A minibinder against the bacterial hydrogenase maturation factor HypC

Target, HypC: MCLAIPARIIAMREDGLADVELEGVTKEVSLDLVPEAGPGDYVIVHVGYALSLLSEEEAQRTLALFAEAGTGAAA

Starting binder, 71 residues: SRFRKLNREERKEFLRDILEDFFEEQRKLKELLLSRNNSGDGGGSTARRIEEILDRHAAEIYNNIEKKIDD

Computed backbone of the complex, before any changes:
């Protein structure tokens, strides 16, 4: 499921790396394929790379849908 | 990141590999979603909405990565 779940960029690091929050977990990913991304942006992550940006609107819609599908109990 | 250390041809190969791997994982997820929908549990609307989101994400990823391969 994490393939489709947007990650939020928390902090920028050196060498094109960033910390993202994905499903409540902080992970380090490379932004080299989306160099325009910055803190607060949402990305789709795969194998340690952000592959695309999502608008905040699309990211929030996606997150709401997965919360609904995940039994509606998780906040 | 490893991508930064690659030369031009290596970057193209990397991008092709990551795109292929992404779409393979997306295919597996879509099959899982359809399996739940076909079980008769009545989750069809949610599964279809998730599939539509996956397709939109895949289109954005494809467009971004293909631009870099074509460069």

The site spans HypC's strands, nearby loops and C-terminal helix. The binder's opening loop and first helix cover target Leu3, Asp32, Leu33, His46 and Tyr49. Its second helix runs from target Leu65 and Thr62 across Ile44 and Leu51. Nothing here is measured: all structures and outcomes are computed. Mutated residues are always the binder's, and the residues they touch are the target's.

The first variant carries Phe22→Leu, Arg49→Phe and Ile65→Phe. Phe22 lies against target Leu3, His46 and Leu51, Arg49 touches Leu65 and pairs with Glu68, and Ile65 grazes Leu33 and Leu51. When these mutations are introduced, the predicted complex is much weaker than the starting one. Phe65 gains packing, but Leu22 keeps only Leu3 and Phe49 loses the salt bridge. Thinner coverage around target His46 may contribute.

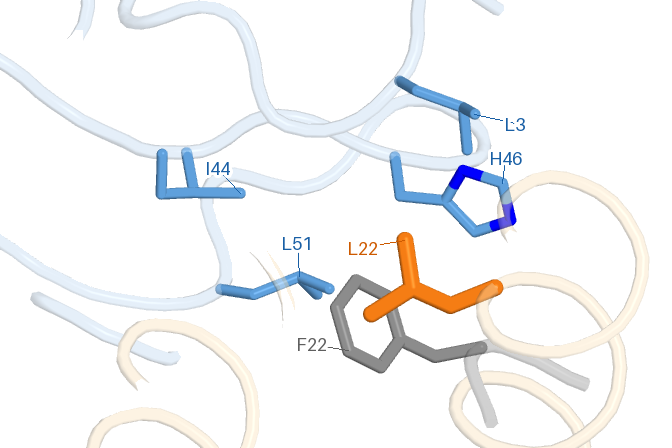
Phe22→Leu near target Leu3, Ile44, His46 and Leu51, with the old side chain gray, the new one orange and the target blue. Throughout, dashed lines are the polar contacts of just the one model drawn; only those that persist from model to model count as bonds in the text.

Again from the start come Ser1→Trp, Phe14→Leu and Arg49→Tyr. Ser1 hydrogen-bonds to target Ser30 and Asp32, Ser1 and Phe14 both touch Tyr49, and Arg49 pairs with Glu68. Honestly, the modelled mutant looks like a large step backward. Trp1 trades its contacts for a backbone hydrogen bond to target Tyr49, and the Glu68 pairing disappears. Leu14 still reaches target Tyr49, but may be a poorer partner than another ring.

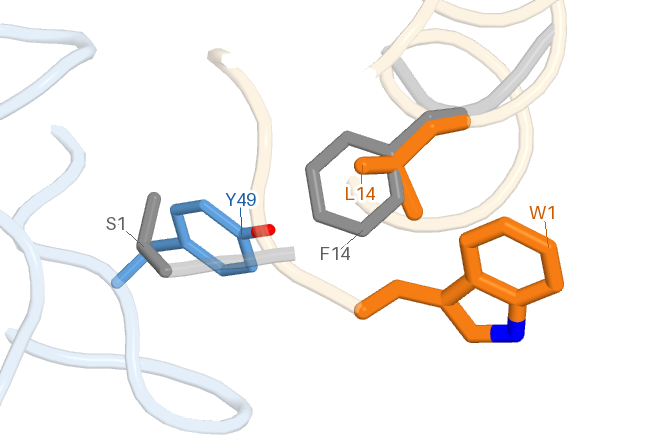
Ser1→Trp and Phe14→Leu beside target Tyr49, with the old binder laid onto the new pose.

Asp21→Leu and Gln26→Met alter the first helix, where Asp21 hydrogen-bonds to target His46 and Gln26 brushes Leu3. With this pair, predicted affinity decreases. Leu21 only skims His46 and Val47, and Met26 stays marginal. A polar bond is apparently given up for little hydrophobic burial.

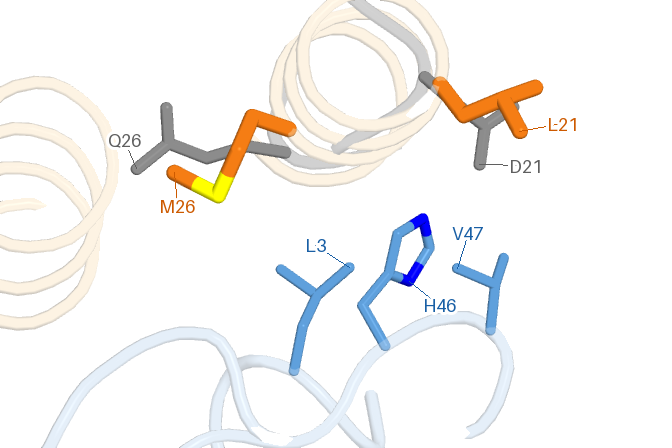
Asp21→Leu and Gln26→Met with target Leu3, His46 and Val47.

Leu54→Ile, Ile61→Leu and Lys68→Phe alter the second helix. Binder Leu54 touches target Ala4, Ile61 spans Ile44 and Leu51, and Lys68 rests on Leu33. The computed effect on binding is detrimental. Phe68 keeps Leu33, but Ile54 hardly reaches Ala4 and Leu61 loses Ile44, suggesting that side-chain branching matters on this hydrophobic surface.

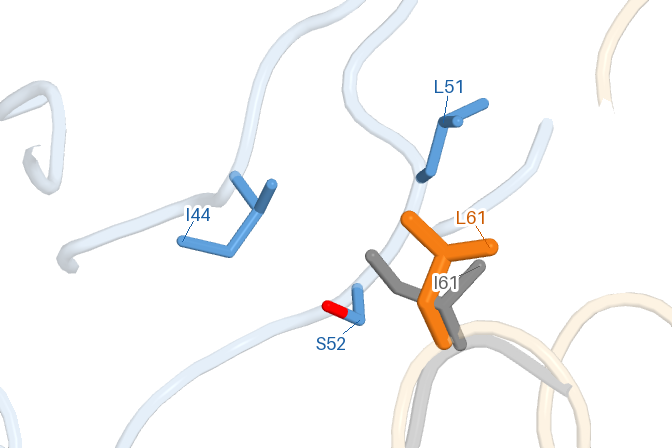
Ile61→Leu with target Ile44, Leu51 and Ser52.

Next are Arg4→Val and Phe14→Asp. Arg4 bonds to the backbone of target Asp15 and forms a salt bridge with Asp32, while Phe14 meets Tyr49. The likely effect, as modelled, is that binding gets much weaker. Neither new residue holds a steady contact. Valine is probably too short, and a carboxylate ill suited to covering an aromatic ring.

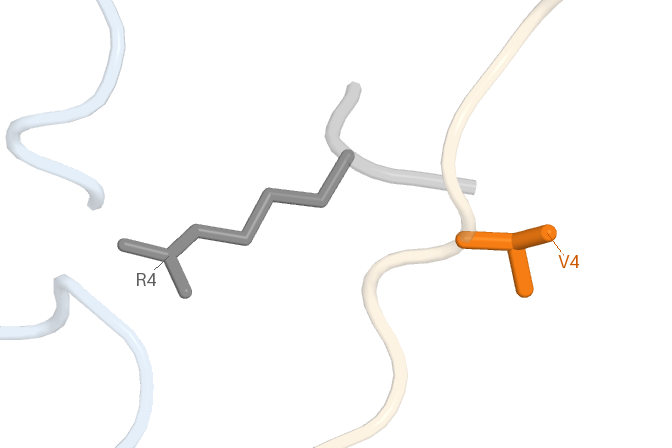
Arg4→Val, with the old binder laid onto the new pose and no target residue near enough to draw.

Ile50→Ser and Ile53→Trp face the target helix, where Ile50 touches Leu65 and Phe66, and Ile53 touches Thr62 and Leu65. When they are introduced, the predicted complex is far weaker. Trp53 adds Met1 and Arg61, but Ser50 loses Phe66. Lost hydrophobic cover, the bulk of tryptophan, or both could be responsible.

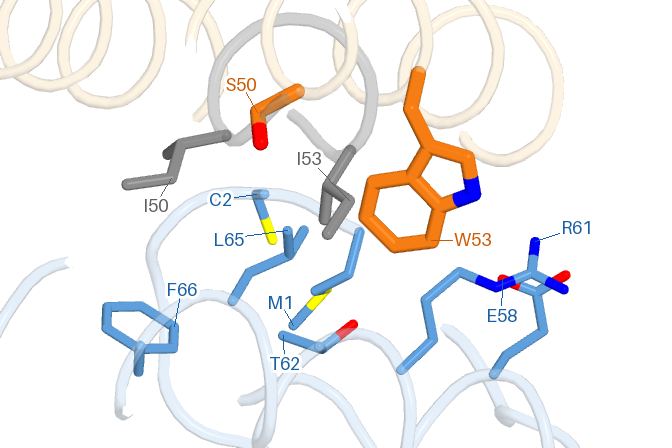
Ile53→Trp and Ile50→Ser with target Met1, Arg61, Thr62, Leu65 and Phe66.

Phe14→Gly and Asp21→Glu change the partners of target Tyr49 and His46, respectively. In the prediction, this mutant looks like a big setback. Gly14 makes no lasting contact, and the longer Glu21 loses the hydrogen bond. Besides removing the ring, glycine may loosen the first helix.

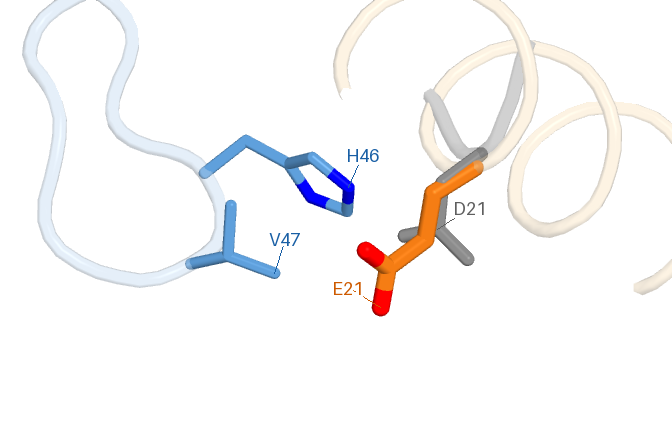
Asp21→Glu with target His46 and Val47.

Phe22→His, Ile50→Val and Ile53→Asn involve both helices. Phe22 covers target Leu3, His46 and Leu51, and the isoleucines together cover Thr62, Leu65 and Phe66. With these mutations, affinity is expected to fall. All those partners are kept, and His22 and Asn53 add hydrogen bonds, although binder Arg4 loses its bond to Asp15. The contacts do not readily explain the drop; burying polar groups may carry a cost.

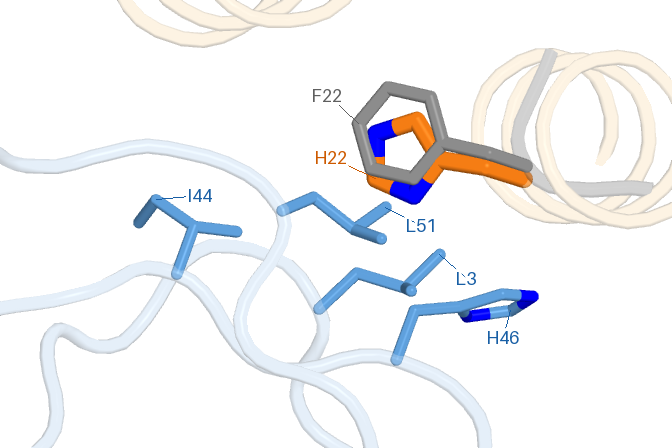
Phe22→His with target Leu3, Ile44, His46 and Leu51.

Phe3→Arg, Leu15→Ile and His57→Gln come together. Phe3 lies on target Leu33 and Tyr49, Leu15 on Leu33, and His57 among Ile44, Leu54 and Thr62. The predicted effect on binding is severely detrimental. Ile15 keeps Leu33, and Gln57 keeps Ile44 and bonds to the Ala4 backbone, but leaves target Leu54 and Thr62. Arg3 has no stable contact, plausibly because a charge fits poorly on that nonpolar patch.

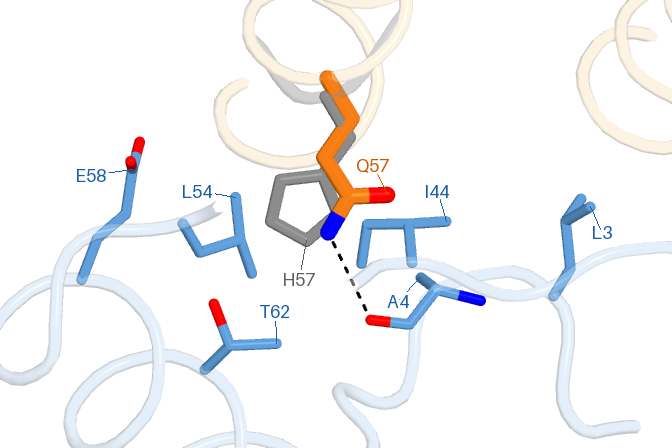
His57→Gln with target Ala4, Ile44, Leu54 and Thr62.

Another variant combines Arg4→Phe, Glu25→Arg and Leu54→Phe. Arg4 engages target Asp15 and Asp32, Glu25 touches Leu3 and His46, and binder Leu54 meets Ala4. The likely effect is that modelled binding gets neither stronger nor weaker. Phe4 stays against Asp32 without a salt bridge, Arg25 keeps His46, and Phe54 grazes Ala4. New contacts from Phe3 to Asp32 and Phe22 to Ile44 may offset the losses. The start remains the best design so far.

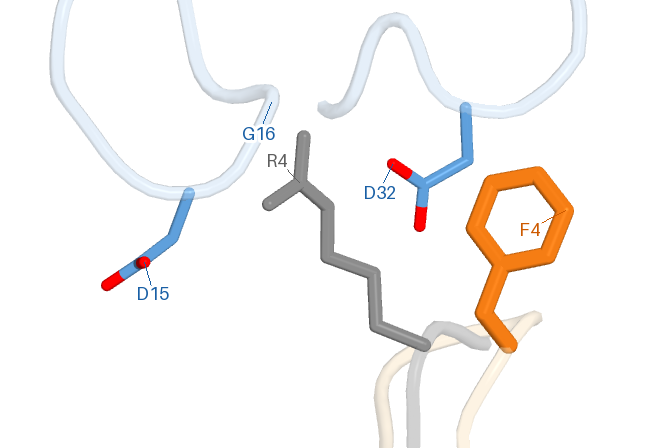
Arg4→Phe with target Asp15, Gly16 and Asp32.

Arg4→Met and Lys68→Glu replace two positive residues, one paired with target Asp32 and the other lying on Leu33. When they are introduced, the computed complex is weaker. Met4 touches Asp32 but cannot pair with its charge, and Glu68 loses steady contact. A less positive binder probably suits this acidic region poorly.

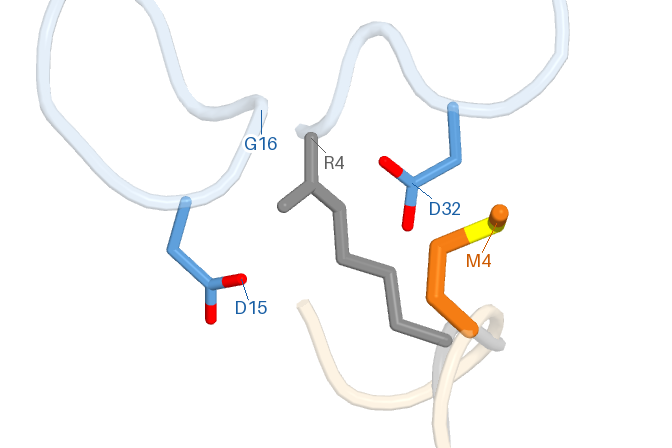
Arg4→Met with target Asp15, Gly16 and Asp32.

Phe14→Asp now comes with His57→Tyr. The original rings touch target Tyr49 and the Ile44, Leu54 and Thr62 patch, respectively. Honestly, the predicted mutant looks far worse. Tyr57 keeps its neighbours, adds Ala4 and hydrogen-bonds to Thr62, but Asp14 again leaves Tyr49. Position 14 is the likelier cause, though it is never changed alone.

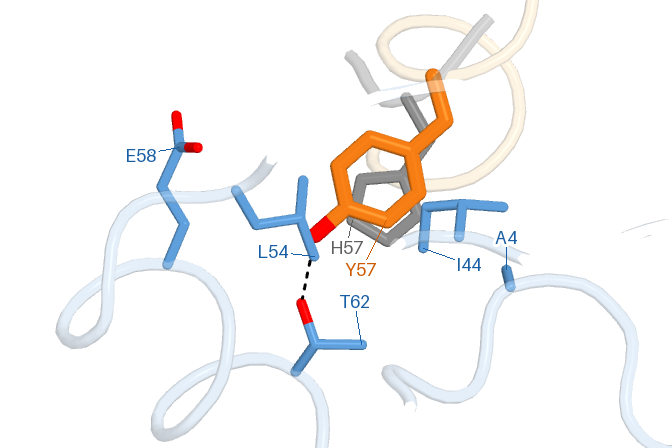
His57→Tyr with target Ala4, Ile44, Leu54, Glu58 and Thr62.

His57→Ile and Glu60→Lys sit a turn apart on the second helix. His57 touches target Ile44, Leu54 and Thr62, while Glu60 just brushes Ser52. With this pair, predicted affinity increases. Ile57 nestles among target Ala4, Ile44 and Leu54, and Lys60 lies along target Leu54 and pairs with Glu58, which binder Arg56 releases. A better hydrophobic match, the complementary charge, or both may explain the gain. This becomes the best design so far, and both mutations are carried forward.

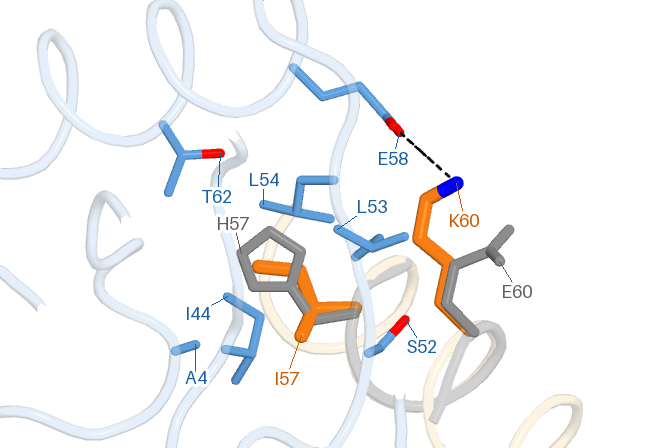
His57→Ile and Glu60→Lys with target Ala4, Ile44, Ser52, Leu54, Glu58 and Thr62.

On that background come Phe14→Leu, Lys60→Trp and Lys68→Leu. Phe14 meets target Tyr49, Lys60 pairs with Glu58, and Lys68 touches Leu33 and bonds to its backbone. The modelled effect on binding is strongly unfavorable. The binder shifts, with Trp60 against Val34, Ser52 and Leu53, and Leu14 scarcely reaching Tyr49. Both lysines' polar bonds vanish, as do the opening loop's backbone bonds to Tyr49, so several anchors seem to give way together.

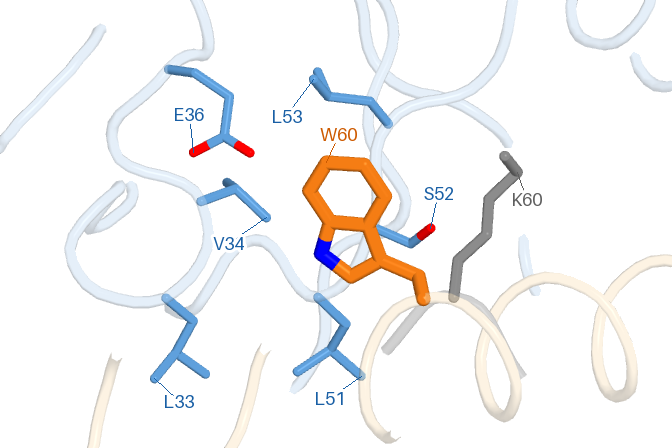
Lys60→Trp with target Val34, Ser52 and Leu53, with the old binder laid onto the new pose.

Ile57→Leu and Lys68→Val follow. Ile57 touches target Ala4, Ile44 and Leu54, and Lys68 bonds to the Leu33 backbone. The expected result is that binding gets much weaker. Leu57 keeps only Ile44, and Val68 touches Leu33 without the hydrogen bond. Shape, as well as hydrophobicity, may matter at 57.

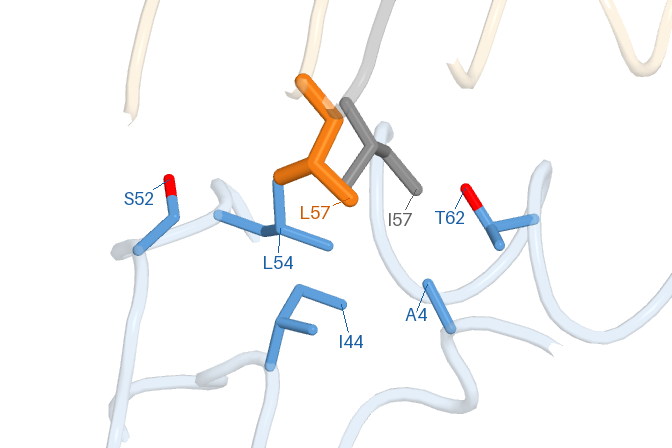
Ile57→Leu with target Ala4, Ile44 and Leu54.

Ile57→Met and Ile61→Arg change two residues that share target Ile44, with Ile61 also covering Leu51. When they are introduced, the predicted complex is much weaker. Met57 loses Ala4, and Arg61 leaves both hydrophobic partners for Ser52. A charged group is probably unwelcome in this nonpolar centre.

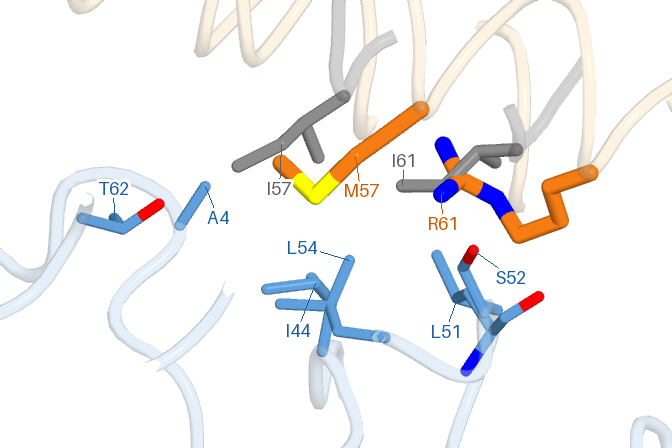
Ile57→Met and Ile61→Arg with target Ala4, Ile44, Leu51, Ser52 and Leu54.

Next are Phe3→Ile and Leu15→Glu. Both original residues touch target Leu33, and Phe3 also meets Asp32 and Tyr49. As computed, the mutant looks like a step backward. Both positions keep their partners, so the contacts explain little, although Lys68 slips off Leu33. Placing a carboxylate against that leucine, near Asp32, may be costly.

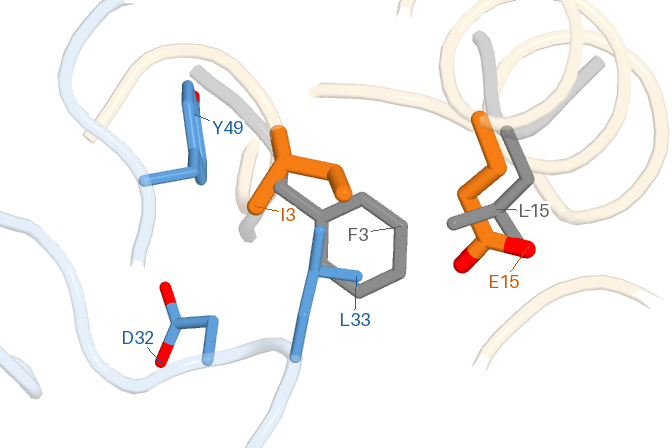
Phe3→Ile and Leu15→Glu with target Asp32, Leu33 and Tyr49.

Phe3→Tyr, Gly42→Val and Ile53→Ser are spread across the binder. Phe3 touches target Asp32, Leu33 and Tyr49, Gly42 in the connecting loop has no regular partner, and Ile53 meets Thr62 and Leu65. With these mutations, affinity is expected to rise. Tyr3 keeps Leu33 and Tyr49, Val42 reaches Ala69, and Ser53 hydrogen-bonds to Thr62. Binder Arg36 also bonds to the Ala69 backbone, and Thr46 meets Glu68. A longer grip on the target helix may help, though no mutation is isolated. All three join the best design so far.

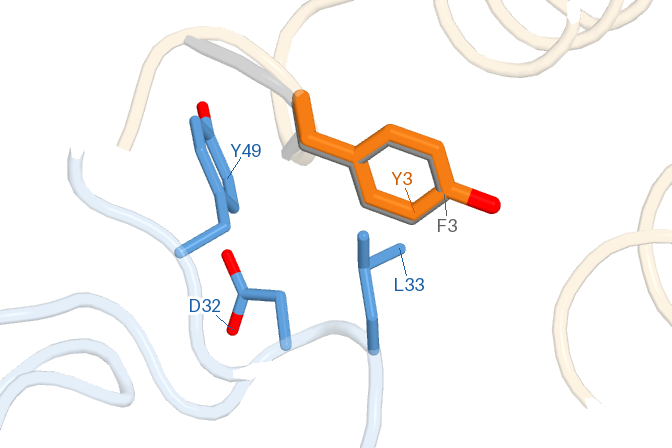
Phe3→Tyr with target Asp32, Leu33 and Tyr49.

Lys30→Ile, Asp41→Glu and Lys60→Ala are made on that design. Lys30 has no lasting target contact, Asp41 grazes Ala69, and Lys60 engages target Leu54 and Glu58. The predicted effect on binding is about neutral, and the mutations are not kept. Ile30 and Glu41 hold no contacts, and Ala60 only skims Ser52. The Lys60 salt bridge thus seems dispensable here, hinting that Ile57 matters more in the earlier gain.

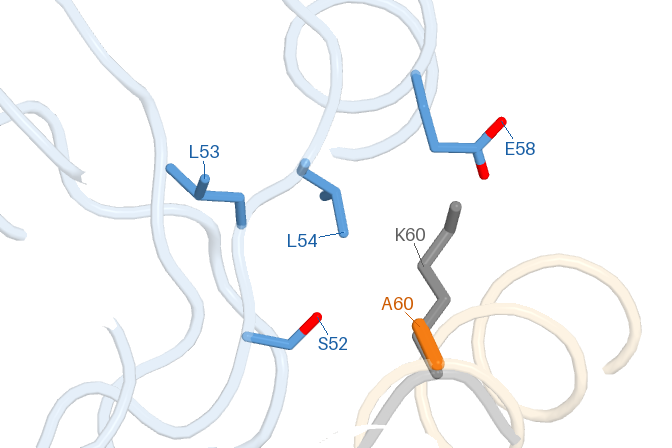
Lys60→Ala with target Ser52, Leu53, Leu54 and Glu58.

The best design overall carries Phe3→Tyr, Gly42→Val, Ile53→Ser, His57→Ile and Glu60→Lys. It is predicted to bind better than the start, with a confidently modelled interface.

Final binder: SRYRKLNREERKEFLRDILEDFFEEQRKLKELLLSRNNSGDVGGSTARRIEESLDRIAAKIYNNIEKKIDD

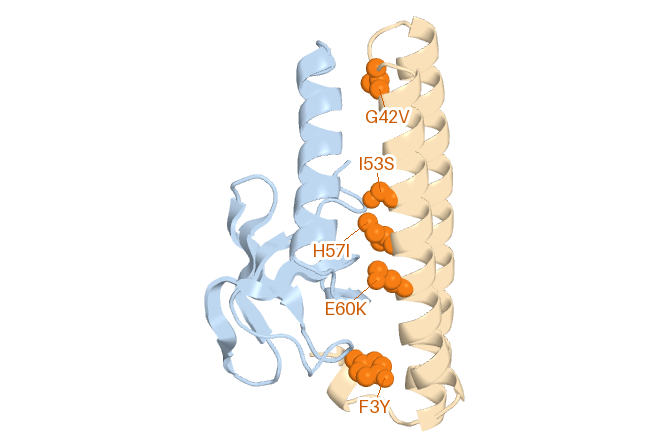
The final complex, with the target pale blue, the binder pale orange and the side chains that differ from the start as orange spheres.

The predictions favor a hydrophobic centre with specific shapes, though mutations always come in groups and each preference is an inference. Isoleucines at binder positions 57 and 61 suit target Ile44, Leu51 and Leu54. Phe14 and an aromatic ring at 3 suit target Tyr49, Phe22 covers Leu3 and His46, and nonpolar residues at 15 and 50 cover Leu33 and Phe66, respectively.

Around that centre, the models favor Asp21 bonding to target His46, Lys68 beside Leu33, and Ser53 together with Val42 along the target helix. Arg4 and Lys60 complement acidic target residues, but each can be replaced in some setting without a clear predicted loss. The changes to avoid are replacing Phe14, putting charges at 3, 15 or 61, pairing a small polar residue at 50 with a bulky one at 53, and treating leucine as interchangeable with the central isoleucines.